# Shaping a minibinder against chorismate mutase

The target was a gammaproteobacterial chorismate mutase, an enzyme that converts chorismate to prephenate. The site was mostly helical, with some adjoining loops, and mixed nonpolar patches with charged side chains.

Target sequence: MRPLPVFALALSLAGCASPPTGSPALDPLLDAIEQRLNLASAVALHKWDQGQPVQATQREQQVLANVRAAAPAHGLAPQRAEAFFADQIEANKLVQYSLLSRWHRQGMAPDTPRQDLQQQIRPQLDELQAKLLVRLAAFEQQPPPACATRLAEALASRPVDNLTRSALVRATGQLCDKP

Starting binder, 65 residues: EFDFEDFEGFNNFSEEDKEGIKKDFYRRLSIKKRYGLLPDFGLDEDDEEKAFLVYNGVDPGRRRR

Here is the predicted structure of the unmutated complex.
Amino acid sequence: MRPLPVFALALSLAGCASPPTGSPALDPLLDAIEQRLNLASAVALHKWDQGQPVQATQREQQVLANVRAAAPAHGLAPQRAEAFFADQIEANKLVQYSLLSRWHRQGMAPDTPRQDLQQQIRPQLDELQAKLLVRLAAFEQQPPPACATRLAEALASRPVDNLTRSALVRATGQLCDKP
Amino acid sequence: EFDFEDFEGFNNFSEEDKEGIKKDFYRRLSIKKRYGLLPDFGLDEDDEEKAFLVYNGVDPGRRRR
């Protein structure tokens, strides 16, 4: 006589009902990453107008130091937050390199209004830094099973142009690594 | 092998930015291969490189040896 109540078939129902197709935190994180990437064009216009290099090693290192310092308040390991944000910085530079290369090919940048780098663009980047740490922490609480597959599907389906999609790939390069 | 000298506008970057572009390009190729993110256009390996160049905003018709 075997106990049929072990049919706790409810086990399978709970499992089937719980896992979303993607992590519910993944799209909000990708949205915030995309918002930060959208500032890259304004930075690139500044670099074009001033004839300045894209690389800003001291500023980049300061940003990473600030992210490491802020990470514990979000429940994030400092090294994890730093690795994630290094990818944000590099993804932003990817967009700048790609735009600057295109503008050199065309012989001109767009004639669009400029924002001041120090007084307008960088404060927006700083605001998005805090938002990104919140969204990364939410993602880390429940990463999707088969993270790389889910991430690839999410990136492929986002309604963005090819440049933005390539930058999102760069921005998420370590997202599925174990914390 | 990629000859970055063939990419229009590459020579206008500082040496620091040229190194950043090269490093970033190979890093993104590695990420795309690891995650399986390269688009399936029915392309062979050389055509995958062309698609990847387009994603980076580079004209694939400019690559030469």

All structures and binding outcomes here came from a computational model, not from measurement. Each round altered the best design so far, called the template.

## Round 1: I21K + L37R

Binder I21 lay against target Y97, and binder L37 against target A152, L155 and V169. With I21K + L37R, the binder was expected to bind less tightly, so the template stayed. The variant could not be placed reliably. Both changes put charge at nonpolar contacts, a plausible cost, though their effects could not be separated.

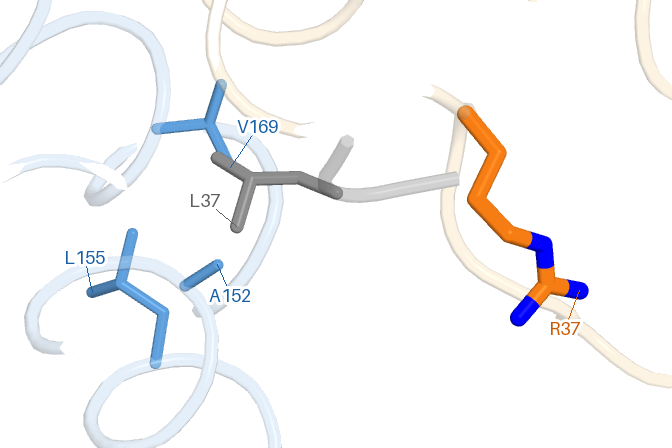
L37R overlaid on the template's pose, with the old side chain gray, the new one orange, and target A152, L155 and V169 blue. Throughout, dashed lines are the polar contacts of just the one model drawn; the text follows the consensus of the predictions, so the two can differ.

## Round 2: D40V + Y55F

D40, in the binder's second helix, had no steady partner, while Y55, in its third, grazed target L163. The predicted outcome was improved engagement, and both changes entered the template. Binder V40 now met target A156, binder F55 settled against target L163, and binder F41 reached target R165. Shedding a charge and a hydroxyl may together have suited this largely nonpolar surface.

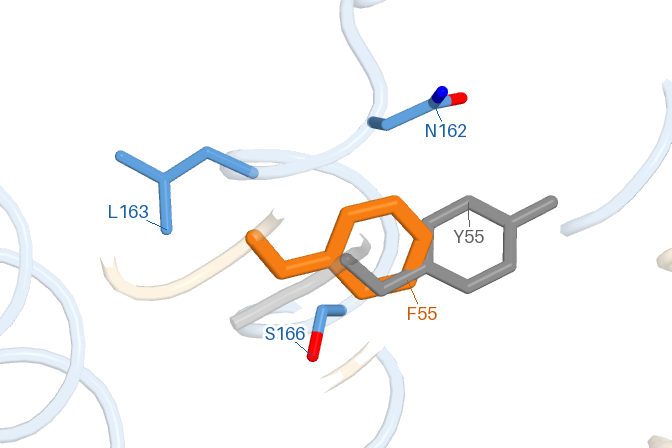
Y55F beside target N162, L163 and S166.

## Round 3: D24Y + F55Q

Binder D24 formed a salt bridge with target R170, touched target L94 and sat near the like charge of target E90. Binder F55 rested on target L163. In the model, the pair left the binder holding far less tightly, and it was dropped. No trustworthy pose emerged, but losing the salt bridge, the aromatic contact or both could explain the result.

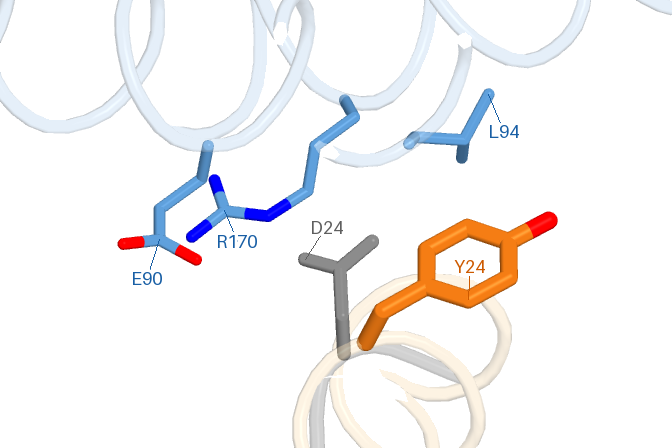
D24Y among target E90, L94 and R170.

## Round 4: D17I + D24F

D17, in the binder's first helix, nestled against target P53, V54 and Y97, hydrogen-bonding to Y97 and the target backbone at V54 and Q55. Binder D24 still paired with target R170. These changes made predicted binding far weaker, and neither was kept. The variant's placement was uncertain, but neither nonpolar replacement could supply an aspartate's polar bonds, which probably mattered.

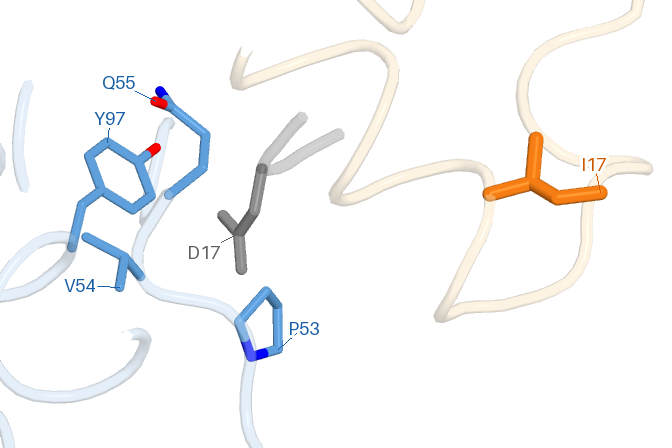
D17I overlaid on the template's pose, near target P53, V54, Q55 and Y97.

## Round 5: F13K + N56Q

F13, in a binder loop, covered target Y97, L100 and S101. Binder N56 touched target S98 and hydrogen-bonded to it through its own backbone. The modelled interface was far worse than that of the template, which stood. With no dependable pose, one suspect was the charge replacing a well-packed ring, although N56Q may have contributed.

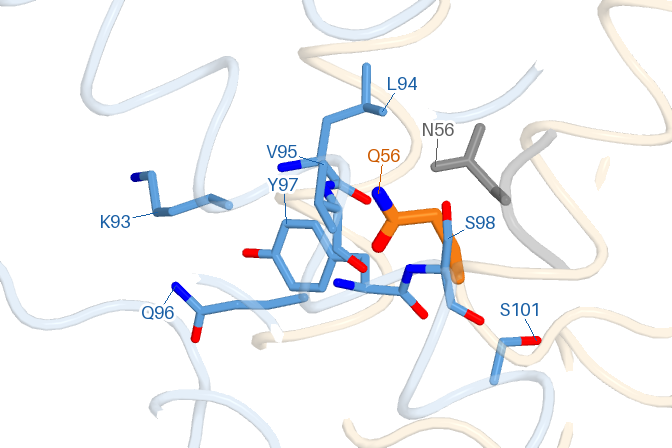
N56Q overlaid on the template's pose, near target L94, Y97, S98 and S101.

## Round 6: N56M + D59N

Binder N56 sat against target S98, whereas binder loop residue D59 had no lasting contact. With N56M + D59N, the binder was expected to bind about as tightly, and the template was retained. The backbone of binder M56 bonded to target R105 instead, and binder N59 stayed free, suggesting a roughly even trade.

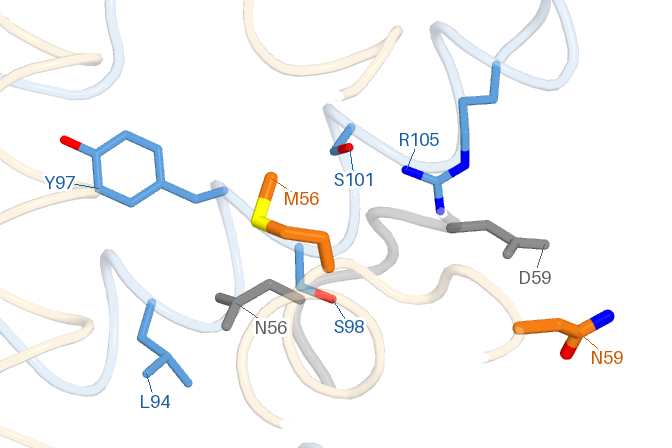
N56M + D59N with target L94, Y97, S98, S101 and R105.

## Round 7: V58D

Binder loop residue V58 only brushed target R105. The computed outcome was essentially no change, so valine stayed. Binder D58 did form a salt bridge with that arginine. Such pairs can yield little when water already satisfies both charges, which may have applied here.

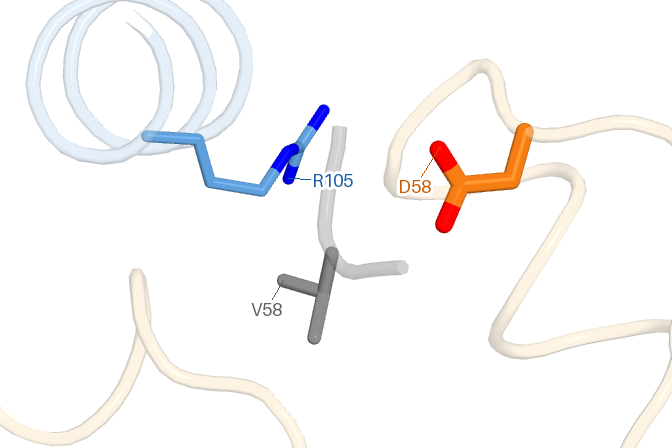
V58D beside target R105, with the old binder overlaid on the new pose.

## Round 8: R28F + N56M

Binder R28 lay along target L94, S166 and R170, hydrogen-bonding to the serine, and binder N56 met target S98. The pair probably left the binder holding more tightly, according to the model, and both changes were adopted.

Binder F28 rested on target S166, binder M56 skimmed target S98 and S101, and binder F55 gained target L94. Binder D17 lost its bond to target Y97, and binder K32 loosened from target V169. Removing a positive charge beside target R170 may have helped. N56M had brought no gain alongside D59N, which hinted at R28F, but that change was never tested alone.

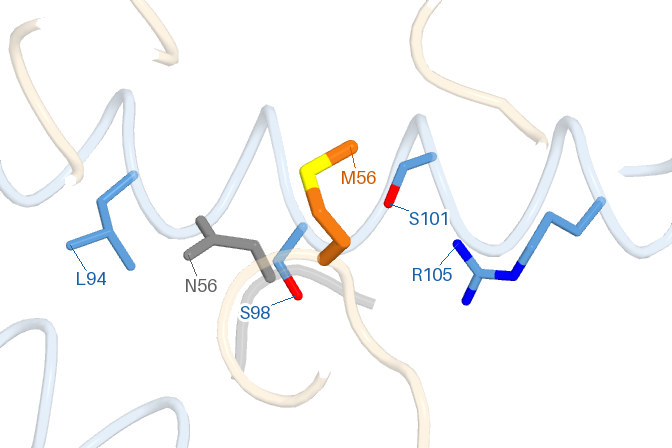
N56M near target L94, S98, S101 and R105.

## Round 9: G57Q

Binder loop residue G57 made glancing contact with target S98 and R102. G57Q made predicted binding weaker and was discarded. The glutamine only grazed target S98 and R105, so the contacts did not explain the loss. Perhaps the loop needed glycine's backbone freedom.

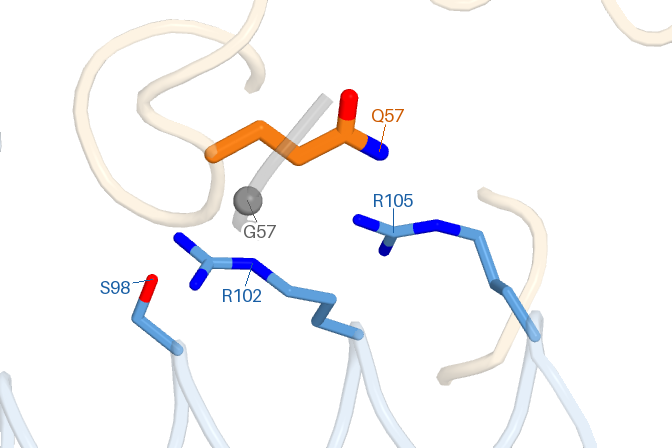
G57Q near target S98, R102 and R105.

## Round 10: G20H + R34K

In the binder's first helix, G20 scarcely reached target Q55 and Y97, and R34 bonded to the backbone of target G173. The modelled interface was better than the template's, and both changes were carried forward.

Binder H20 fitted against target Q55, K93 and Y97 and hydrogen-bonded to target E90 and K93. Binder K34 kept the backbone bond and added a salt bridge to target D177. Binder D17 also regained its bond to target Y97. Filling a polar gap and adding a charge pair could each have contributed.

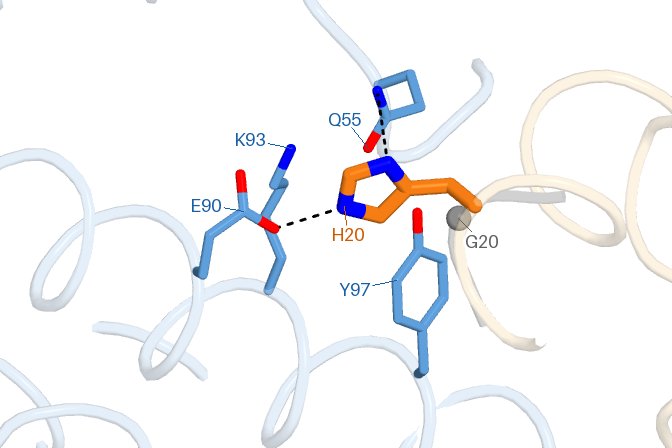
G20H among target Q55, E90, K93 and Y97.

## Round 11: G9E + Y35L

Binder G9 lightly touched target S101, H104 and R105. Binder Y35 lay against target A148, L151, G173 and C176, with hydrogen bonds to target G173 and L175 through D177, mostly to backbone. The predicted outcome was a loss of engagement, and the template stayed.

Binder E9 formed a salt bridge with target R105, but binder E8 lost its hold on that arginine. Binder L35 retained only target A148 and L151. The new charge pair apparently could not offset these losses, including the tyrosine's hydrogen bonds.

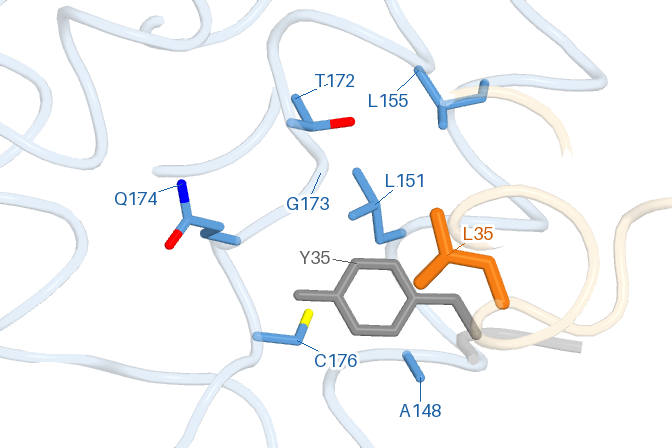
Y35L near target A148, L151, G173 and C176.

## Round 12: F13M + I21R

Binder F13 and I21 shared target Y97, with F13 also covering target L100 and S101. The changes were predicted to leave the binder holding far less tightly, and were rejected. Binder M13 kept only target Y97, while binder R21 touched that ring and bonded to target S98. Binder D17 and H20 also lost some packing. Together with rounds 1 and 5, this suggested a preference for an aromatic ring and an uncharged neighbour, though neither position was changed alone.

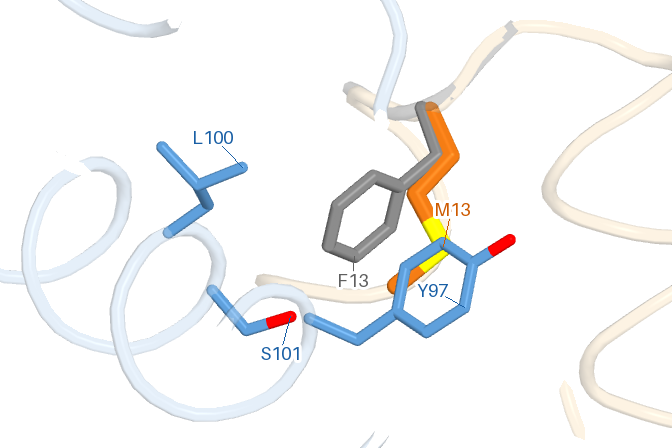
F13M beside target Y97, L100 and S101.

## Round 13: D17N

Binder D17 held the target loop from P53 to Q55, along with target Y97. D17N made computed binding far weaker, so aspartate remained. Asparagine kept its contact and bond with the tyrosine but lost the loop. Being similar in size, it probably lacked the right chemistry: a carboxylate accepts backbone hydrogen bonds through both oxygens, while asparagine has one side-chain oxygen and no charge. Isoleucine, tried in round 4, had neither.

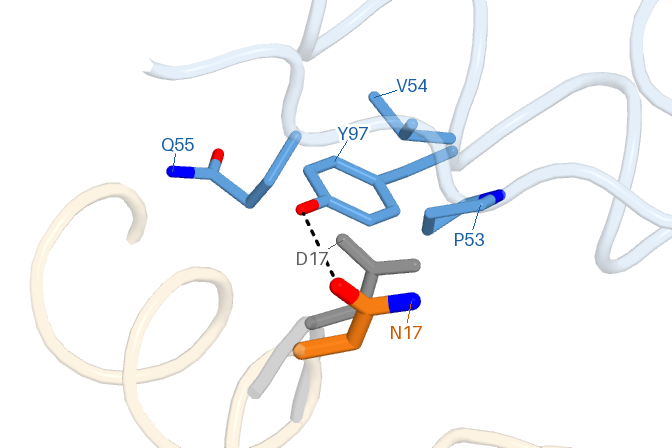
D17N beside target P53, V54, Q55 and Y97.

## Round 14: K32L

K32, in the binder's first helix, hardly reached target V169. With K32L, the binder was expected to bind more tightly, and this became the template. Binder L32 and I31 both now pressed against that valine, and binder F41 gained target S166. Binder Y35 traded bonds to the target backbone at L175 and C176 for one at T172. Leucine likely matched the nonpolar surface better than lysine had.

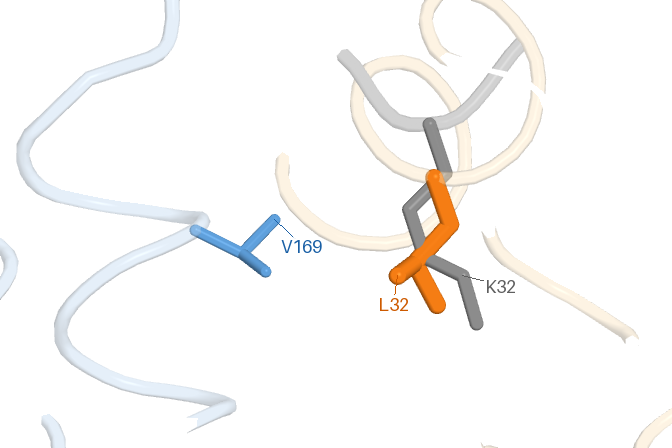
K32L beside target V169.

## Round 15: N12Q + F28Y

Binder N12 touched target H104, and binder F28 contacted target L94, S166 and V169. The modelled interface was about equal to the template's, so neither change was kept. Binder Q12 preserved the histidine contact, while binder Y28 gained a hydrogen bond to target S166 but lost target V169, possibly a balanced exchange.

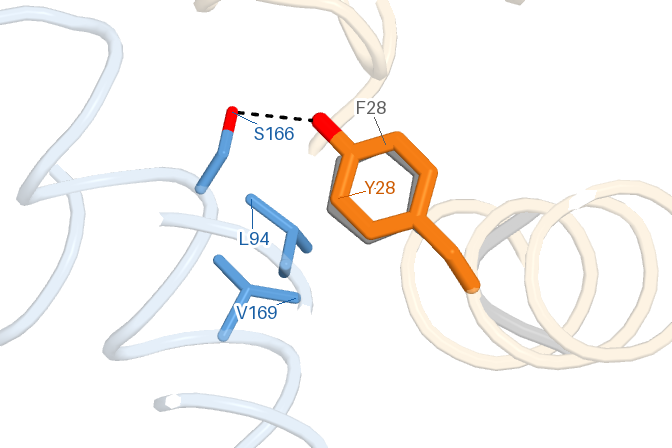
F28Y among target L94, S166 and V169.

## The final design

The best design came from round 14 and carried G20H + R28F + K32L + R34K + D40V + Y55F + N56M. It was predicted to bind far better than the start, with a confidently modelled interface.

Final sequence: EFDFEDFEGFNNFSEEDKEHIKKDFYRFLSILKKYGLLPVFGLDEDDEEKAFLVFMGVDPGRRRR

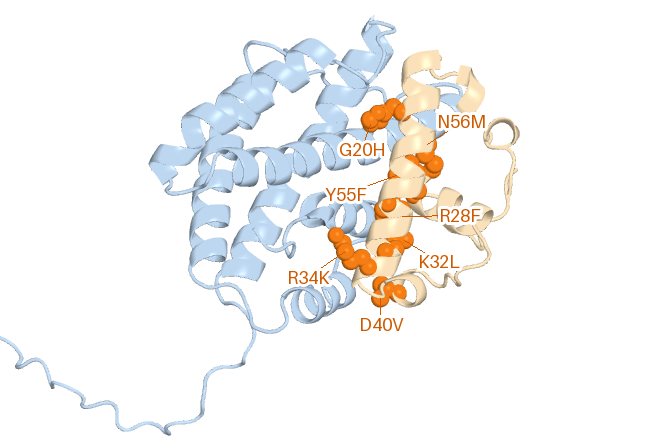
The final complex, with the target pale blue, the binder pale orange and side chains differing from the start as orange spheres.

## What this target wanted

The predictions favored an interface carried largely by the binder's first helix. Aspartate at binder position 17, facing the target's loop backbone, was the clearest requirement. Paired changes gave less direct support to binder H20 in a polar gap, D24 and K34 opposite complementary charges, and Y35 for both packing and hydrogen bonding.

Elsewhere they favored nonpolar side chains: binder F13 and I21 around target Y97, binder F28, I31, L32 and L37 around target V169, and binder V40 and F55 on the other helices. Of these, only L32 was tested in isolation.

The predictions argued against neutralizing binder D17, replacing binder D24 with a ring, putting charges on the nonpolar patches, or exchanging binder G57 for glutamine. Extra salt bridges to target R105 brought no evident predicted gain.